The target was a type II toxin-antitoxin system VapC family toxin from Candidatus Pacearchaeota archaeon.

Target sequence: MEKVVRKICLDTDVLINMARDDSRTKEAIEAFDADFYTTTVNVFELWQGHRNGEETMELLEPLIKVGFDEKSAFTAGDIQRNLFNKGDVLDFRDLFIGAVCIRHDLELLTFNLKHFGRLKRFGLKLVRT

Starting binder: MTEKEERREFLQEMIANALVVFEKYGPPSEEDRKSIEDMLERLKTEDPDKIGREFLEFLRRKS

A model of the two together, with the target as the first chain:
């Protein structure tokens, strides 16, 4: 039986914490038996907030980058229509990141569990801390 | 390809597909759609990090 490797997407807040927390956060994350991803939305967020481009590229280099592709866009649209009909509010940033994770079957590691919890019923998997 | 040019390609995909979502599923406003279309056109020649900042500000809107 072939072993299934977890696919864990790192949200921007986690990436920022990794960059500012010595090596402790990196060690904790690397202890997961998983392939690590981030979305291109997260790439731009990290790049916009960085103080050091070289450090930022070193943080991003080992991560598999997943774009907001056409299929993720349609997933986002379906979710947005459902949320709007129920009077829910979710910014496009969270929606797009969540849609990429749902479409590509990535678990999302984030400190923003309250906002992303609303996407669990659409198939978003959140890493338990 | 340079790392900045990779970011240009990432951003082009993001903005183009976001525009498809907004046109098919509705809001944002017509003014916001034109702004997004403008960002996509400007991305052809302008600094992708500047355009990326503008687009991220849009993405943080809740309606």
């Amino acid at each position: 039986m072939e072993k299934v490797v977890r696919k864990i997407c790192l949200d921007t807040d986690v990436l920022i914490n990794m960059a500012r927390d010595d090596s402790r956060t990196k060690e904790a994350i690397e202890a997961f038996d998983a392939d690590f991803y981030t979305t291109t939305v997260n790439v731009f967020e990290l790049w916009q907030g960085h103080r050091n481009g070289e450090e930022t590229m070193e943080l991003l280099e080992p991560l598999i980058k997943v774009g907001f592709d056409e299929k993720s866009a349609f997933t986002a649209g379906d979710i947005q229509r459902n949320l709007f009909n129920k009077g829910d509010v979710l910014d496009f940033r969270d929606l797009f990141i969540g849609a990429v994770c749902i479409r590509h079957d990535l678990e999302l590691l984030t400190f923003n569990l309250k906002h992303f919890g609303r996407l669990k019923r659409f198939g978003l998997k959140l890493v338990r801390t | 390809m340079t790392e900045k040019e990779e970011r240009r390609e990432f951003l082009q995909e993001m903005i183009a597909n976001a525009l498809v979502v907004f046109e098919k599923y509705g809001p944002p406003s017509e003014e916001d759609r034109k702004s997004i279309e403008d960002m996509l056109e400007r991305l052809k020649t302008e600094d992708p990090d500047k355009i990326g900042r503008e687009f991220l500000e849009f993405l943080r809107r809740k309606s």

All structures and binding effects described here were predicted by computer, and none was measured in a laboratory.

The first round made the change N17E in the binder's first helix. N17 hydrogen-bonded to the backbone of target F68 and lay against F68, D69 and E70. Note on N17E: predicted binding went down sharply. No reliable binding arrangement emerged. Glutamate lacks asparagine's hydrogen-bond donor, and its charge was probably unwelcome beside the acidic D69 and E70.

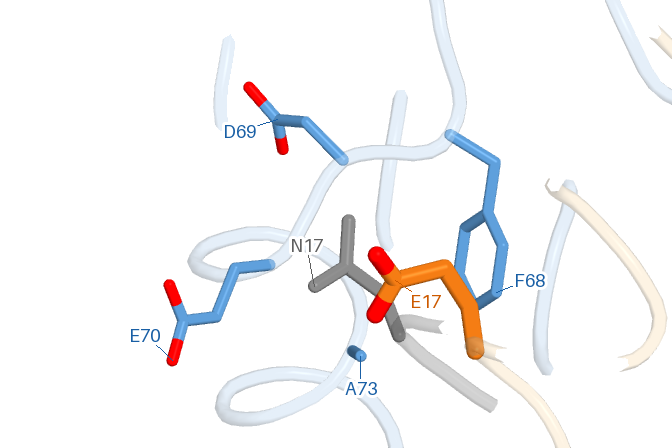
N17E near target F68, D69, E70 and A73, with the old side chain gray, the new one orange and the target's residues blue. Throughout, dashed lines are the polar contacts of just the one model drawn; the text counts only contacts that most of the models share.

Next came L56Q in the third helix, where the binder's leucine rested on target F44, E45 and Q48. As far as modelled binding went, L56Q was highly detrimental. The variant could not be placed with confidence, which suggested that the surface around F44 needed a nonpolar partner.

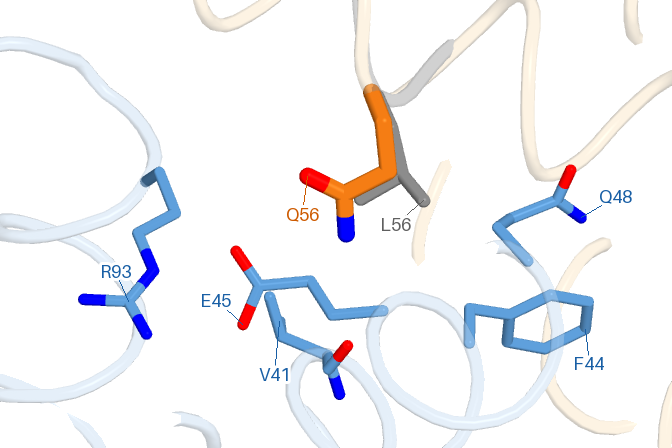
L56Q, overlaid on the earlier design's pose, with target F44, E45 and Q48.

E3D/L11Q/M14L/L56E followed. Binder E3 touched target M57, L11 touched F44, M14 covered T40, V41, F44 and F68, and L56 sat as before. For this variant, predicted binding was far lower. The complex was again uncertain. Putting polar groups in place of the leucines on F44 was a plausible cause, though no change could be singled out.

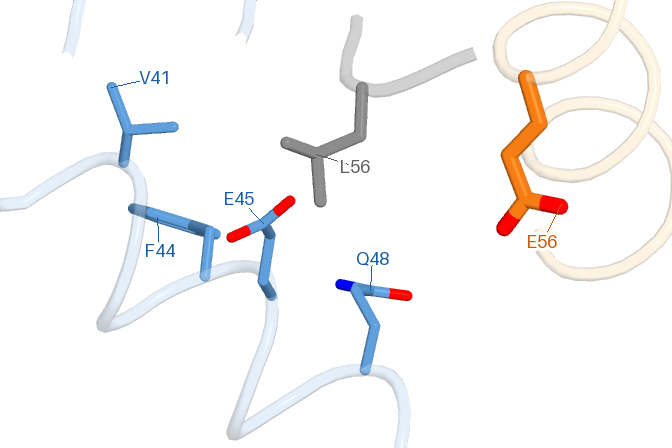
L56E, overlaid on the earlier design's pose, with target V41, F44, E45 and Q48.

P27L altered the loop after the binder's first helix, where the proline had no lasting contact with the target. For predicted binding, P27L was beneficial, and the variant became the current lead. L27 made no lasting contact either, and binder M14 left target F44, so the contacts did not explain the gain. Removing a rigid proline may have let the loop settle differently.

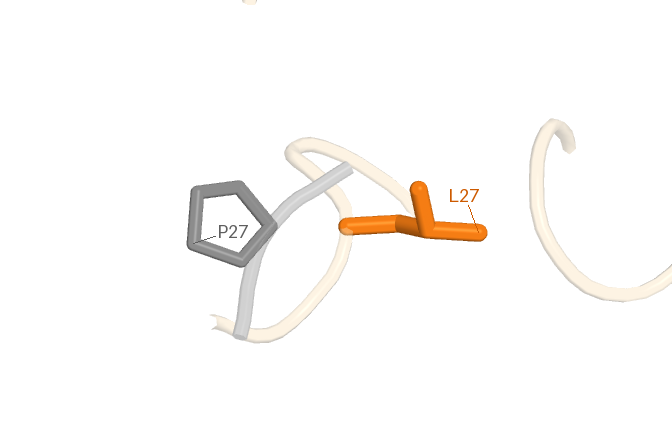
P27L, with no target residue close enough to be drawn.

A18M was then made on that lead, at a first-helix alanine facing target F96. Once A18M was adopted, the binder was predicted to bind much more loosely. M18 still met only F96. Binder M14 regained target F44, but E3, R7 and E13 lost M57, F44 and F68, respectively. In this background, the longer side chain may have displaced the helix.

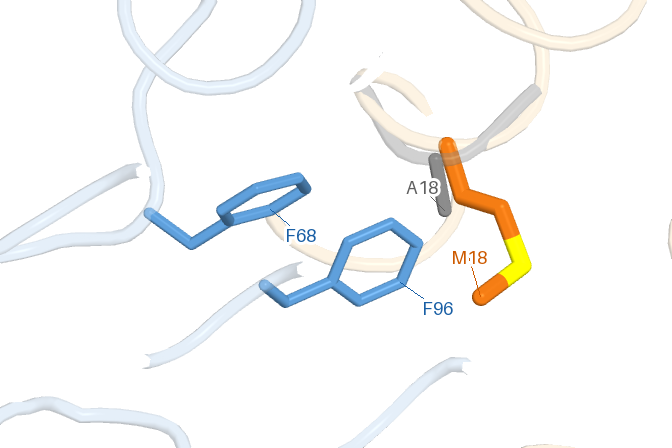
A18M with target F68 and F96.

The next change was V20L, at a first-helix valine that only grazed target F74. Note on V20L: computed binding stayed about level, and the lead was kept. L20 brushed target E70 instead, consistent with an edge position that contributed little.

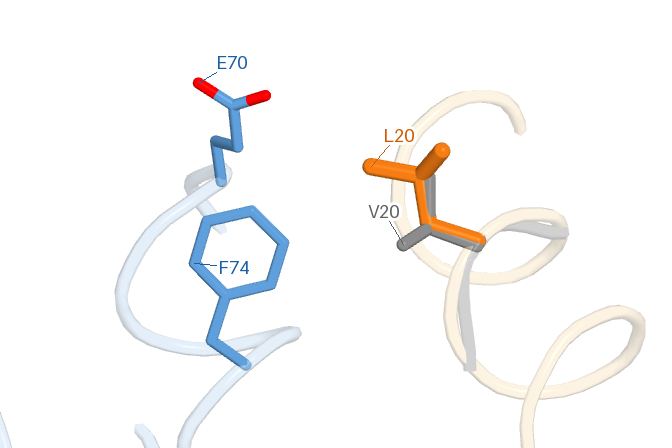
V20L with target E70 and F74.

E13I/N17S changed neighboring turns of the first helix. Binder E13 lay on target F68 and D69, while N17 held the F68 backbone. As far as predicted binding went, the pair was strongly detrimental. No trustworthy complex was obtained. Serine may have been too short to keep the hydrogen bond, but E13I could also have contributed.

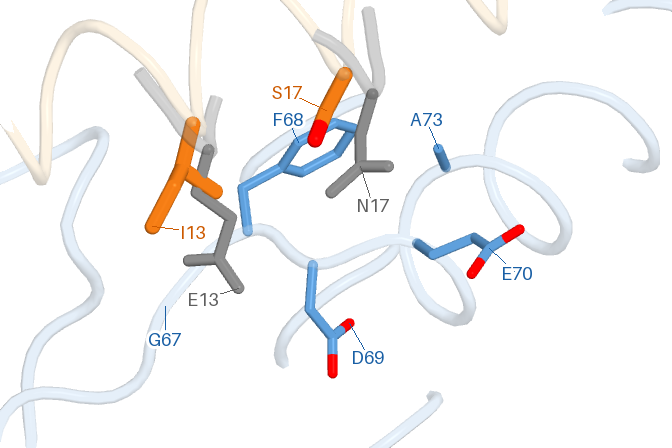
N17S and E13I with target G67, F68, D69 and E70.

The following round tried A18V/F22K/Y25N/R61D. Binder A18 met target F96, F22 met F92 and F96, and R61 skimmed D91 and F92. Y25 hydrogen-bonded to the backbone of target G77 and leaned on Q80 and R81. For this set, modelled binding was much lower. V18 kept F96, but K22 and N25 made only glancing contact and D61 nothing steady. Binder F58 also left target F92, and L59 lost its backbone hydrogen bonds to F92 and R93. Stripping aromatic rings from the interface was a likely contributor.

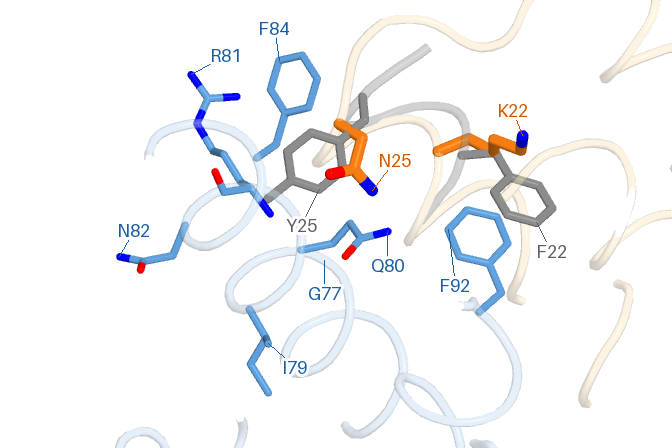
Y25N and F22K with target G77, Q80, R81 and F92.

Y25M/K62W replaced the same tyrosine and a lysine near the binder's C-terminus that touched target V89. For predicted binding, the pair was inconsequential, and it was not kept. M25 retained only target Q80, while W62 reached F92. Binder R7, N17 and S63 gained contacts as D49, L56 and F58 lost some. Gains and losses may have cancelled.

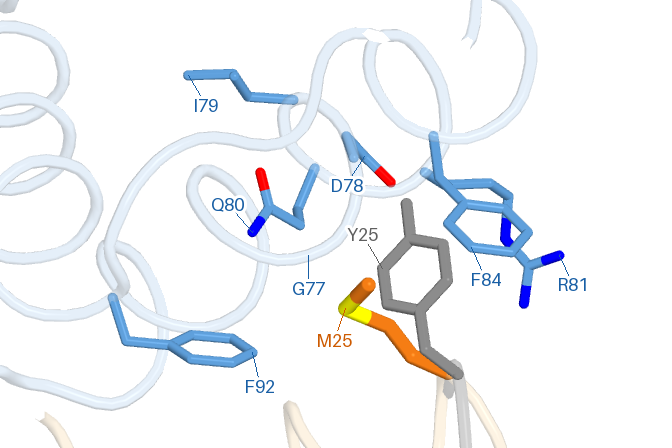
Y25M with target G77, Q80, R81 and F92.

F10S/E13N/N17T/L59F came next. Binder F10 rested on target T40, and E13 and N17 lay along F68 and D69. L59, in the third helix, sat against target F92, R93 and F96, with backbone hydrogen bonds to F92 and R93. With these changes adopted, the binder was expected to bind far more loosely. Its position on the target was unresolved. Losing N17 again was one possible cause among several.

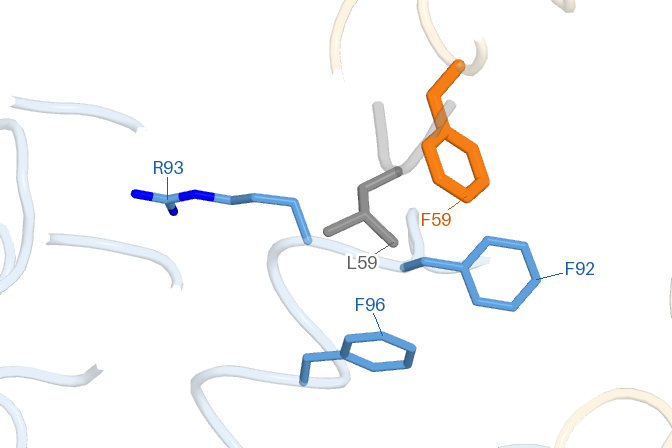
L59F, overlaid on the earlier design's pose, with target F92, R93 and F96.

M14F/N17L replaced the binder's methionine on target T40, V41 and F68, along with the asparagine bonded to F68. Note on M14F/N17L: predicted binding fell steeply. F14 contacted target V41, F44, F68 and F96, and L17 kept its neighbors but could not form the side-chain hydrogen bond. Binder F10 gained contacts while E3, R7 and E13 lost some. The missing bond, a helix shifted by the ring, or both could have been responsible.

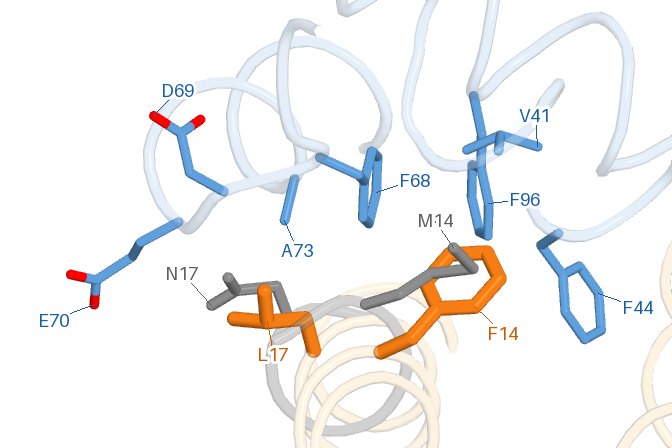
M14F and N17L with target V41, F44, F68, E70 and F96.

A18W returned to the binder's alanine over target F96. As far as computed binding went, A18W was very detrimental. W18 spanned target F68, F92 and F96, yet binder V21 lost F68, L56 lost Q48 and S63 lost a hydrogen bond to Q80. The rigid ring probably took more room than this aromatic patch offered.

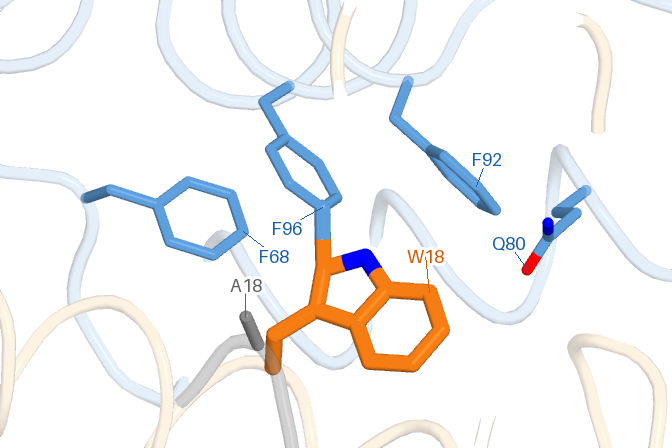
A18W with target F68, Q80, F92 and F96.

L59F was then tested alone, at the binder's leucine against target F92, R93 and F96. For L59F, predicted binding was far lower. F59 still touched F92 and F96, but the R93 contact and the backbone hydrogen bonds disappeared, and binder K62 left target V89. The larger ring likely pushed the end of the helix out of position.

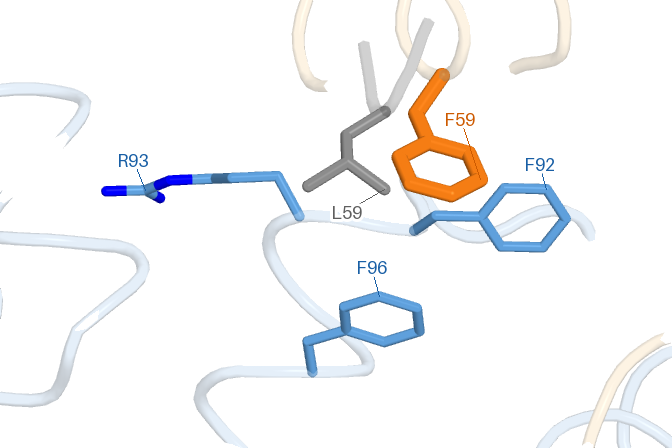
L59F with target F92, R93 and F96.

F10M swapped the first-helix phenylalanine lying on target T40. For modelled binding, F10M made little difference, so the lead stood. M10 kept T40, suggesting that a ring was unnecessary there. Binder L27 gained target Q80, while V21 lost F68 and D49 lost W47.

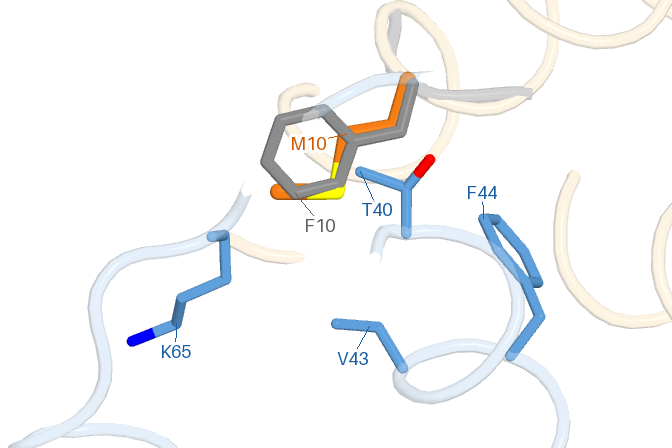
F10M with target T40, V43, F44 and K65.

F10M/K62I paired that change at target T40 with replacement of the binder's lysine on V89. Once the pair was adopted, the binder was predicted to bind more tightly, and this became the current lead. M10 touched target T40 and K65, I62 moved onto F92, and binder S63 gained D91. Because F10M alone had been neutral, K62I probably supplied the gain, by itself or with M10. A nonpolar side chain would suit F92, although W62 had reached it without a net benefit alongside Y25M.

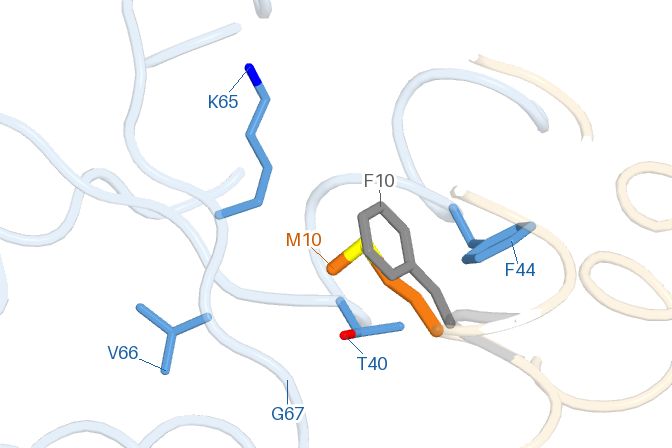
F10M with target T40, F44, K65, V66 and G67.

L27M/R53V/F55L/I62F was built on the new lead. Binder L27 grazed target F92 and F55 grazed F96, while R53 lay on Q48 and I62 on F92. Note on this set: predicted binding dropped heavily. V53 and F62 kept their partners, M27 and L55 had no persistent contact, and binder S63 lost its hydrogen bond to the target's F92 backbone, though L59 gained one. These modest shifts did not clearly account for so large a drop.

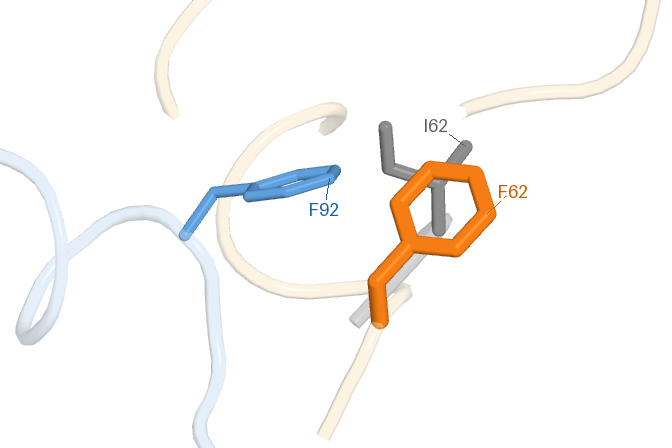
I62F with target F92.

A18M/P28L/S35E/I36L combined a change at the binder's alanine on target F96 with changes at loop residue P28 and second-helix residues S35 and I36, none of which steadily touched the target. As far as predicted binding went, the set was beneficial, and it was carried forward. M18 met target F92 and F96, while L28, E35 and L36 stayed off the interface. Binder V21 gained target F74 and F22 gained A76 and G77, though N17 and V21 no longer packed against F68. A18M alone had been harmful in an earlier lead, so the accompanying or intervening changes may have reshaped the binder to accommodate it.

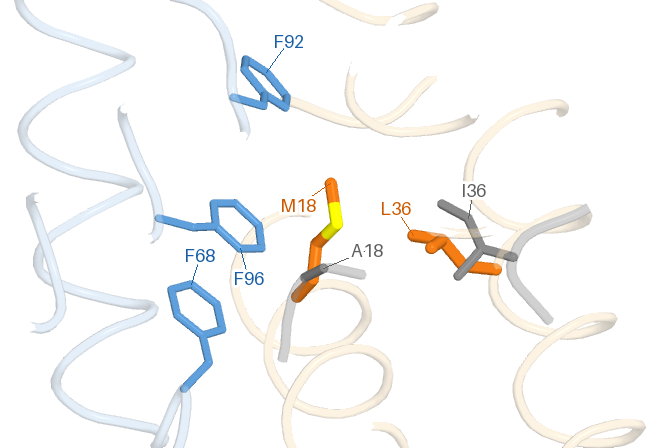
A18M and I36L with target F68, F92 and F96.

That variant, F10M/A18M/P27L/P28L/S35E/I36L/K62I relative to the start, was the best overall. It had a confidently modelled interface and far better predicted binding than the starting design.

Final binder: MTEKEERREMLQEMIANMLVVFEKYGLLSEEDRKELEDMLERLKTEDPDKIGREFLEFLRRIS

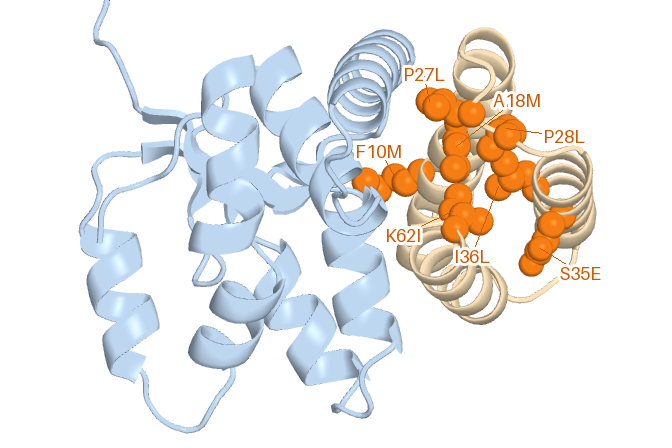
The final complex, with the target pale blue, the binder pale orange and side chains that differ from the start as orange spheres.

The predictions favored a binder whose first and third helices covered the target's exposed aromatic residues with nonpolar side chains. Binder L11 and L56 lay on target F44, M14 reached F68 and F96, and M18, F22, L59 and I62 gathered around F92 and F96. Among polar contacts, the predictions favored asparagine at binder position 17, bonded to the target's F68 backbone; every variant that replaced it fared much worse. Binder Y25 finally hydrogen-bonded to target D78, though one variant had replaced it at no net cost.

Binder positions 10 and 20 tolerated other nonpolar residues, leucine was preferred to proline at 27, and methionine at 18 was favored only in combination. The changes to avoid, by these predictions, were an acid at 17, a polar residue at 56, and oversized rings such as tryptophan at 18 or phenylalanine at 59.